Biochemist: The target is Dps, a non-specific DNA-binding protein from Bacteroidota: MIMETKEKTFVRLGFNQKDTSELIGQINLLISSYHVHYQKLRNFHWNVTGKDFFDLHEKFEELYDFSKVNIDDLAERVRVFGARPTATLHEYLAASKIAEPEGIPGPDDMVDQILTDFEILLSQMINVLETANDLGDVSTIDLVNSMVKQTEKYYWMFTSWLEEK

The starting minibinder is: MSELERLYKEAKEILEELQEVEKDFPDDEYAEYLYKRAKEIIEKMEEVLSRFDGDDEEDENYARRVRVLIFLLKIKLKRLARKMEKRKKR

Predicted structure:
Amino acid sequence: MIMETKEKTFVRLGFNQKDTSELIGQINLLISSYHVHYQKLRNFHWNVTGKDFFDLHEKFEELYDFSKVNIDDLAERVRVFGARPTATLHEYLAASKIAEPEGIPGPDDMVDQILTDFEILLSQMINVLETANDLGDVSTIDLVNSMVKQTEKYYWMFTSWLEEK
Amino acid sequence: MSELERLYKEAKEILEELQEVEKDFPDDEYAEYLYKRAKEIIEKMEEVLSRFDGDDEEDENYARRVRVLIFLLKIKLKRLARKMEKRKKR
Repeated sequence: MIMETKEKTFVRLGFNQKDTSELIGQINLLISSYHVHYQKLRNFHWNVTGKDFFDLHEKFEELYDFSKVNIDDLAERVRVFGARPTATLHEYLAASKIAEPEGIPGPDDMVDQILTDFEILLSQMINVLETANDLGDVSTIDLVNSMVKQTEKYYWMFTSWLEEK
Repeated sequence: MSELERLYKEAKEILEELQEVEKDFPDDEYAEYLYKRAKEIIEKMEEVLSRFDGDDEEDENYARRVRVLIFLLKIKLKRLARKMEKRKKR
């Protein structure tokens, strides 16, 4: 006989005994990459110089404010499943697919790096969406779809800033 | 739906291969194969999407993921093409 001392939150919310471990792992990977992206945006916000200062200074701040909200929403989603979100800087750096910048890049290189970050984030988001769909997890689908739409919008905006050929 | 789902899975595999190629460029023959295959998959997915009417909520969720995947594939394909052209200049 298996003794259950407490019913997990996600069981009370209608997630049966389906294995959520893959989804949790994918969300934690996304959290880790997002944190490196978040700190990169703050770095670029603080350090951008030149004639594009006002535009990029403002947009990098907008983005890291969005990243902060998205990270919190993802971490709390992991808590809903009764699991621990990845929560230390060491863990973020070890797991992240997004690389820290080296030195202080010029404005064009800053934007190129942010665009690469978006590509990595979008790839991780579609993996989350696929697994969430298989589990019938409508709330995760809705959450991550909103992140996809925002990321695609900023991708277009920054590509336009670079004057795509 | 089953056609789009099959194309989606194949496209994800190709995206992963393109990501590995970005790290370590393969021989020219494999690069040409991957380029051709990725281009074919993109075209097939775009054709299926052009006929999609969007009345089914489940199909719309799938179509959105496919559009993101096409977007990513096109980016990786452009980078692969540039690397292939630079190598041919020798």

Where do they meet?

Structural biologist: The binder's third helix lies against a helical face of the target, with hydrophobic L122, I126 and L129 flanked by acidic E119 and E130. The structures and outcomes here are computational predictions, judged at the interface, rather than measurements.

Biochemist: Each design mutates the parent sequence, the best binder so far. What about F71I? In helix 3, F71 rests against the target's L122 and Y155.

Structural biologist: By the model, it is less likely to bind. I71 keeps those partners and adds E152, so the contacts don't explain the drop. A flat ring may simply fit better.

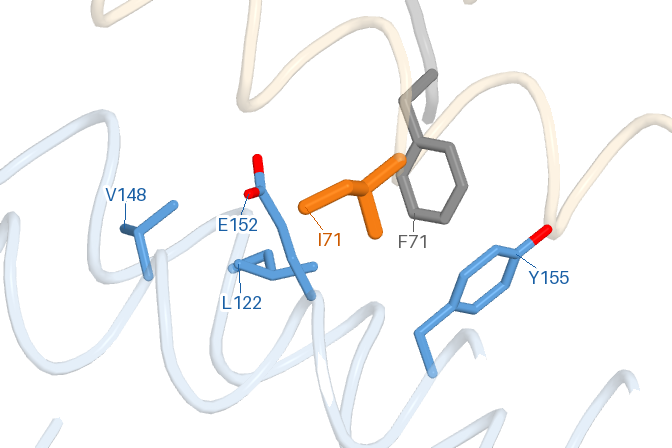
F71I near target L122, V148, E152 and Y155, with the old side chain gray, the new one orange and target residues blue. Throughout, dashed lines are the polar contacts of just the one model drawn; the text counts only contacts that most of the models share.

Biochemist: And K12E/L15Q/L69R? In helix 1, K12 hydrogen-bonds to target N127 and pairs with E130, while L15 has no stable partner. L69 touches target I126.

Structural biologist: Binding becomes far less likely, and the model finds no reliable placement. An acid facing E130 or a charge against I126 could each be responsible.

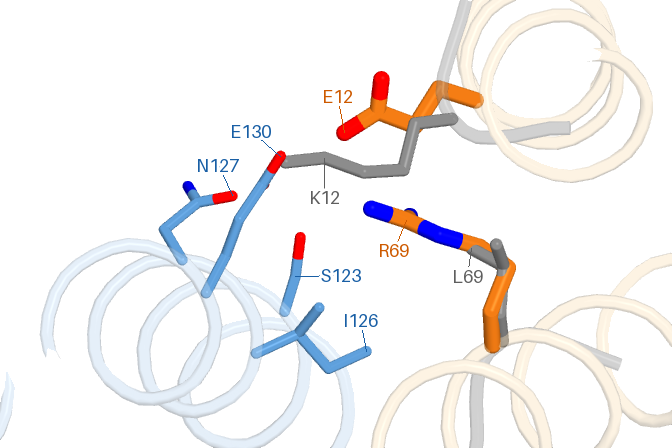
K12E/L69R near target S123, I126, N127 and E130.

Biochemist: R79, further along helix 3, forms a salt bridge with target E119. What does R79S do?

Structural biologist: Predicted binding is about as likely as before. Serine makes no lasting contact, so the bridge seems dispensable in this parent sequence.

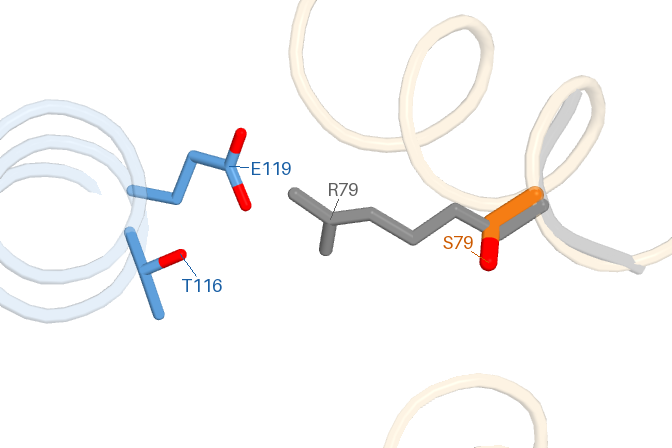
R79S near target T116 and E119.

Biochemist: How about F71M/L72F/K76N? Besides F71's packing, L72 sits against target E119, L122 and S123, and K76 pairs with E119.

Structural biologist: The model rates it much less likely to bind and cannot settle on an arrangement. Phenylalanine may crowd L72's space, though the mutations can't be separated.

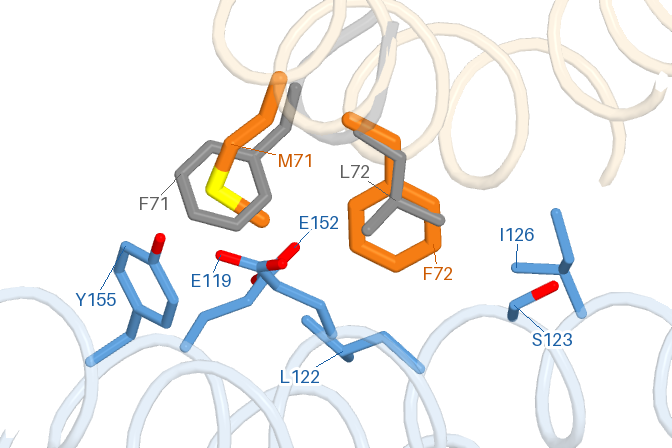
F71M/L72F laid onto the earlier design's pose, near target E119, L122, S123 and Y155.

Biochemist: What of R37K/E58K/R65I? Neither R37 in helix 2 nor E58 in helix 3 has a steady target partner. R65 lies against L129 and E130.

Structural biologist: This design is far more likely to bind, by the model, and becomes the parent sequence. K37 stays uninvolved. K58 touches target N133 and makes backbone-mediated hydrogen bonds with N133 and D134. I65 keeps arginine's partners, and binder N61 now reaches I141. Lysine plausibly suits this acidic region, and isoleucine suits L129, but neither is tested alone.

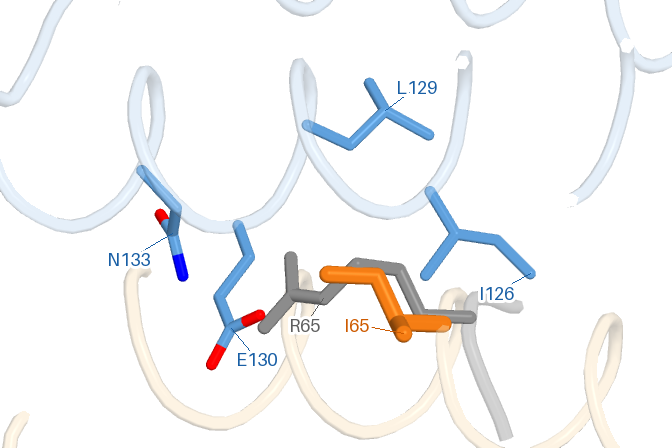
R65I near target I126, L129, E130 and N133.

Biochemist: In this parent, R79 hydrogen-bonds to target T116 as well as lying against and pairing with E119. What happens with R79K?

Structural biologist: The predicted chance of binding falls. Lysine keeps the salt bridge but loses the T116 bond and the packing, and binder K76 lets go of E119. Arginine's broader head group may matter now that it does more.

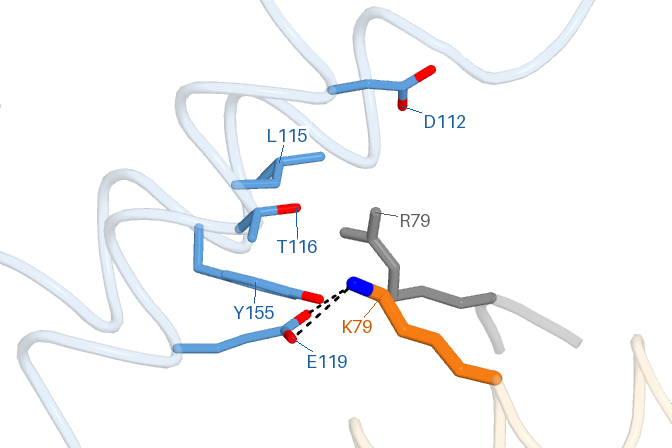
R79K near target D112, T116 and E119.

Biochemist: And E47H/V48N/F71A? In helix 2, E47 sits near the target's like-charged E130, which V48 grazes. F71 covers L122, E152 and Y155.

Structural biologist: It is far less likely to bind, and the model gives no trustworthy pose. Removing the ring probably leaves a gap, although the helix 2 mutations may contribute.

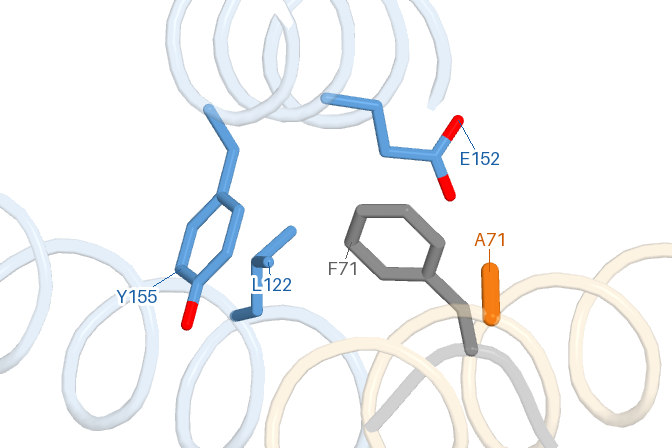
F71A near target L122, E152 and Y155.

Biochemist: What about K76L/R82S/K89R? K76 pairs with target E119, R82 pairs with D112 and touches L162, and K89, in a loop, has no regular partner.

Structural biologist: The modelled likelihood of binding hardly moves, so the parent stays. L76 only brushes E119, while S82 and R89 hold nothing. Those salt bridges appear expendable here.

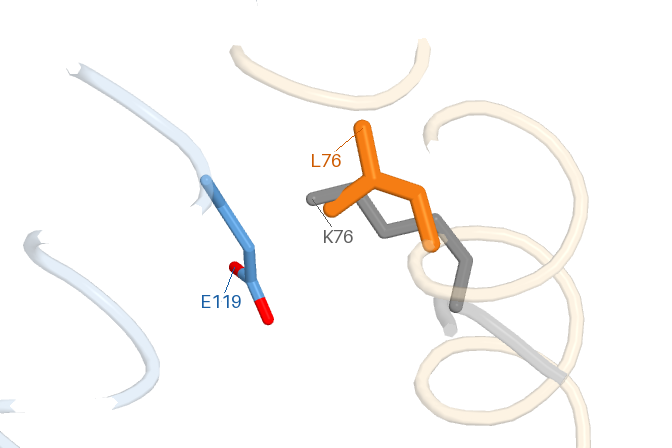
K76L near target E119.

Biochemist: And I65V/K76R/R79Y? I65 meets target L129 and E130, K76 and R79 pair with E119, and R79 also bonds to T116.

Structural biologist: Binding is much less likely in the model, which cannot place the binder with confidence. Valine offers less surface and tyrosine removes a positive charge. Either might hurt.

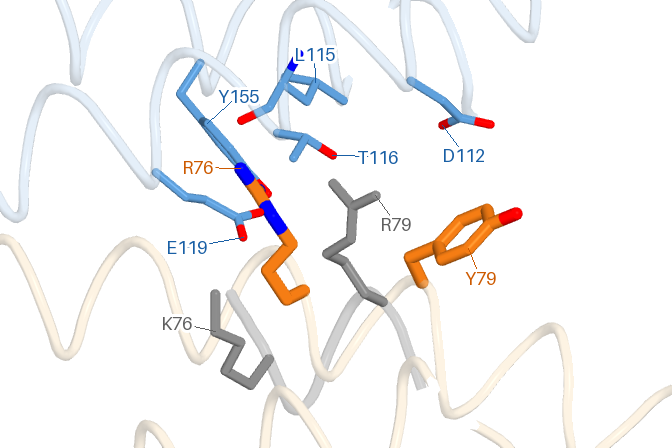
K76R/R79Y laid onto the earlier design's pose, near target D112, T116 and E119.

Biochemist: R51, in helix 2, leans on target E130 and forms salt bridges with it and D134. How does R51S fare?

Structural biologist: By the model, it is far less likely to bind. Serine has no steady contact, and binder N61 and K76 lose their bonds to N133 and E119. The long cation probably helps position this parent over the acidic patch.

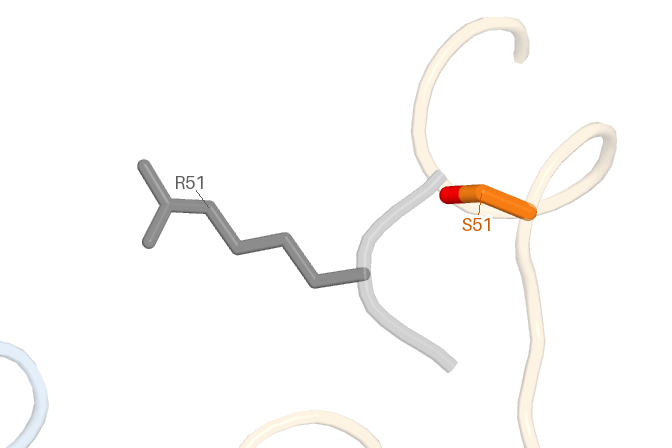
R51S, with the old binder laid onto the new pose and no target residue close enough to be drawn.

Biochemist: What does R79Y do alone, replacing the arginine that engages target T116 and E119?

Structural biologist: The predicted chance of binding drops sharply. Tyrosine finds no stable partner, and binder I75 and K76 both lose E119. A bulky neutral ring seems ill suited here, which could account for the I65V/K76R/R79Y result.

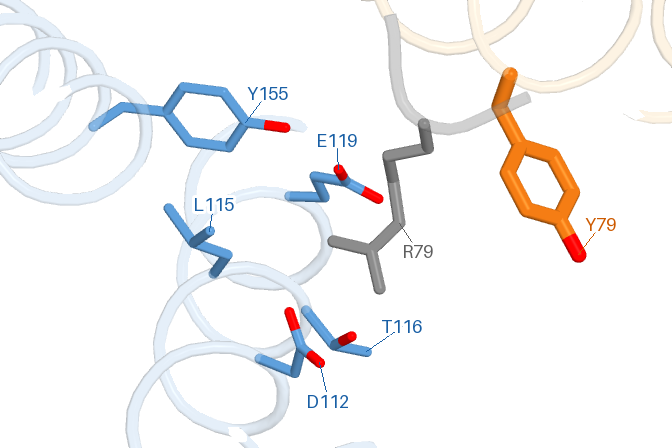
R79Y near target D112, T116 and E119.

Biochemist: And N61L? Early in helix 3, N61 hydrogen-bonds to target N133 and nestles against it and I141.

Structural biologist: The model makes this one much less likely to bind. Leucine scarcely reaches I141, the binder shifts, and K58 loses its backbone bond to N133. The amide probably fixes the alignment through a bond that leucine's side chain cannot make.

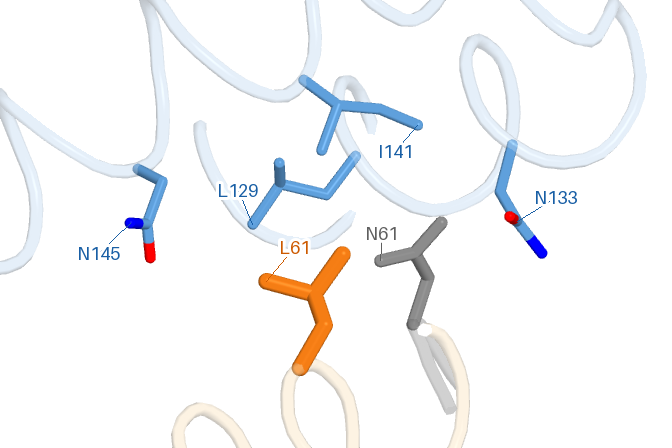
N61L near target L129, N133 and I141.

Biochemist: How about E47D/R51F/Y62N? E47 is near target E130, R51 bridges to E130 and D134, and Y62 touches N133 and hydrogen-bonds to D134.

Structural biologist: Predicted binding is far less likely. D47 and F51 make no persistent contacts, while N62 bonds to N133. Losing the arginine is a plausible cause, given R51S, though Y62's bond to D134 also goes.

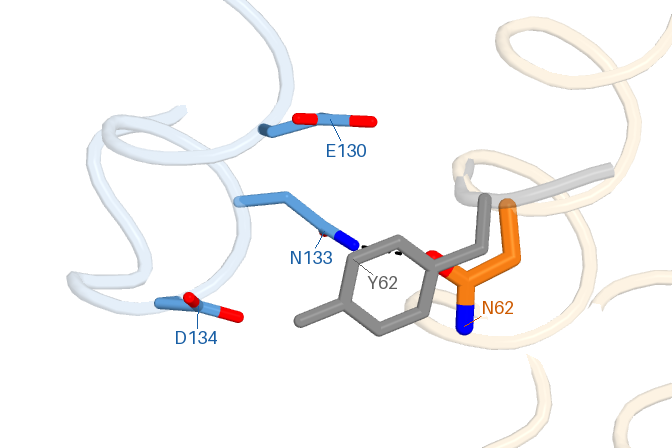
Y62N near target E130, N133 and D134.

Biochemist: And E47N/K58E/N61Q? E47 neighbors target E130, K58 holds N133 and D134, and N61 engages N133 and I141.

Structural biologist: It is less likely to bind, according to the model. N47 has no firm partner, E58 just skims N133, and Q61 keeps only I141. The lost hydrogen bonds probably outweigh any relief from removing an acid near E130.

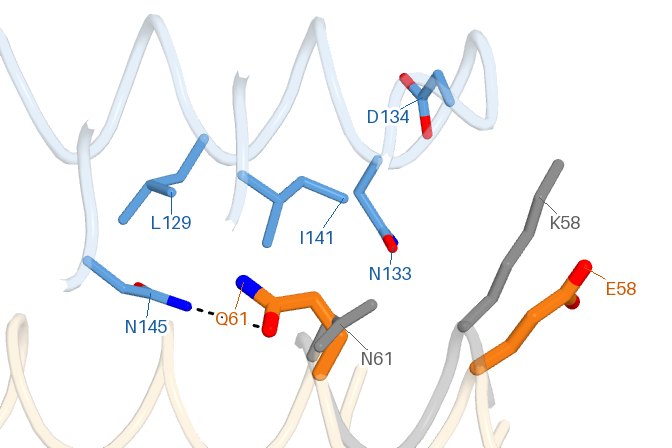
K58E/N61Q near target N133, D134 and I141.

Biochemist: I75, in helix 3, lies against target E119 and Y155. What does I75N do?

Structural biologist: The model finds it more likely to bind, making it the new parent sequence. N75 touches only Y155, and binder K58 now also rests on D134. The contacts offer no clear explanation, though a polar amide may be more comfortable near charged E119.

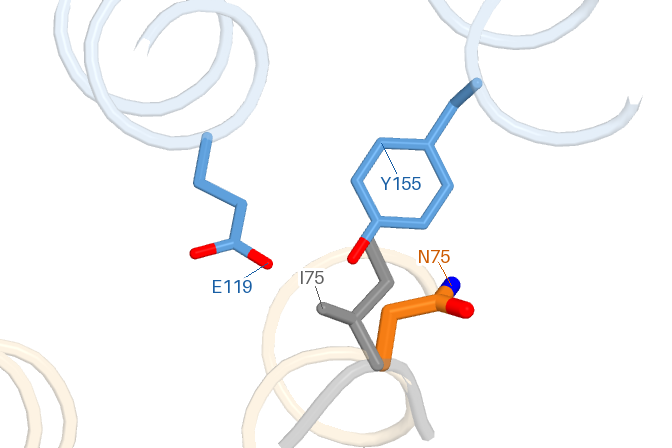
I75N near target E119 and Y155.

Biochemist: What about Y30I/Y33D/K44R? All are in helix 2, without steady target contacts.

Structural biologist: It is about as likely to bind, by the model, and isn't carried forward. The replacements also stay off the target, which probably explains the indifference.

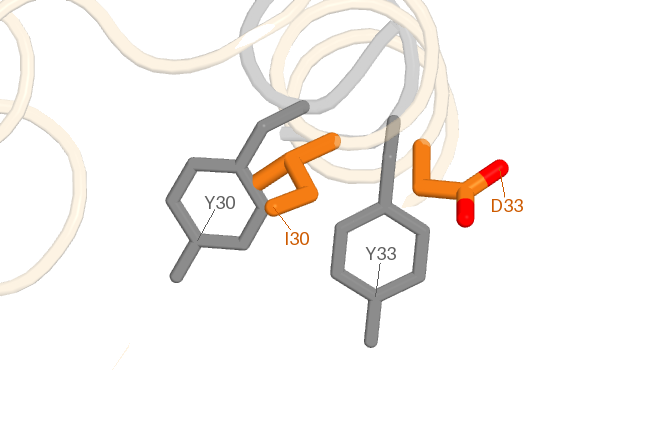
Y30I/Y33D, with no target residue close enough to be drawn.

Biochemist: Which design is best overall?

Structural biologist: The one carrying R37K/E58K/R65I/I75N. It has a confidently predicted interface and, by the model, is far more likely to bind than the start: MSELERLYKEAKEILEELQEVEKDFPDDEYAEYLYKKAKEIIEKMEEVLSRFDGDDEKDENYARIVRVLIFLLKNKLKRLARKMEKRKKR

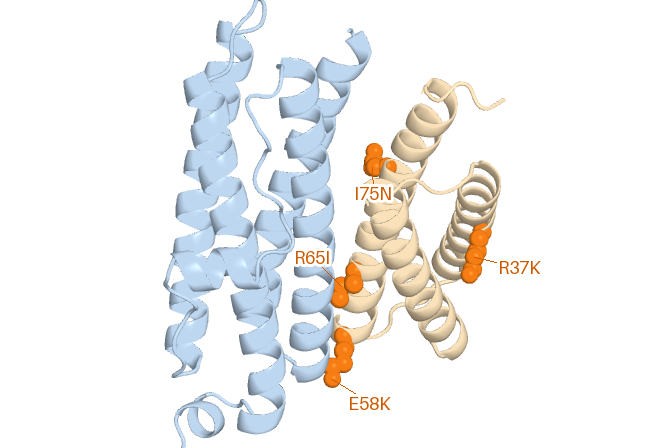
The final complex, with the target pale blue, the binder pale orange and side chains that differ from the start as orange spheres.

Biochemist: So what does this target want?

Structural biologist: The predictions favor a hydrophobic stripe along the binder's third helix, with polar and positive residues at either end. Binder I65, V68, L69 and L72 cover target L129, I126 and L122, while F71 meets L122 and Y155, where its ring does better than isoleucine. In helix 1, Y8 and K12 engage target E130.

At one end, the model favors a short amide at binder position 61 for target N133, with K58 alongside. Arginine at 51 matters in the parent where it is tested, though it isn't among the final design's listed contacts. At the other end, asparagine beats isoleucine at 75, and R79, dispensable at first, comes to engage target D112, T116 and E119. The salt bridges from binder K76 and R82 seem optional.

The predictions argue against leucine at 61, serine at 51, and lysine or tyrosine at 79. On the weaker evidence of combined mutations, they also discourage acids at 12 and 58, and charge or extra bulk in the hydrophobic stripe.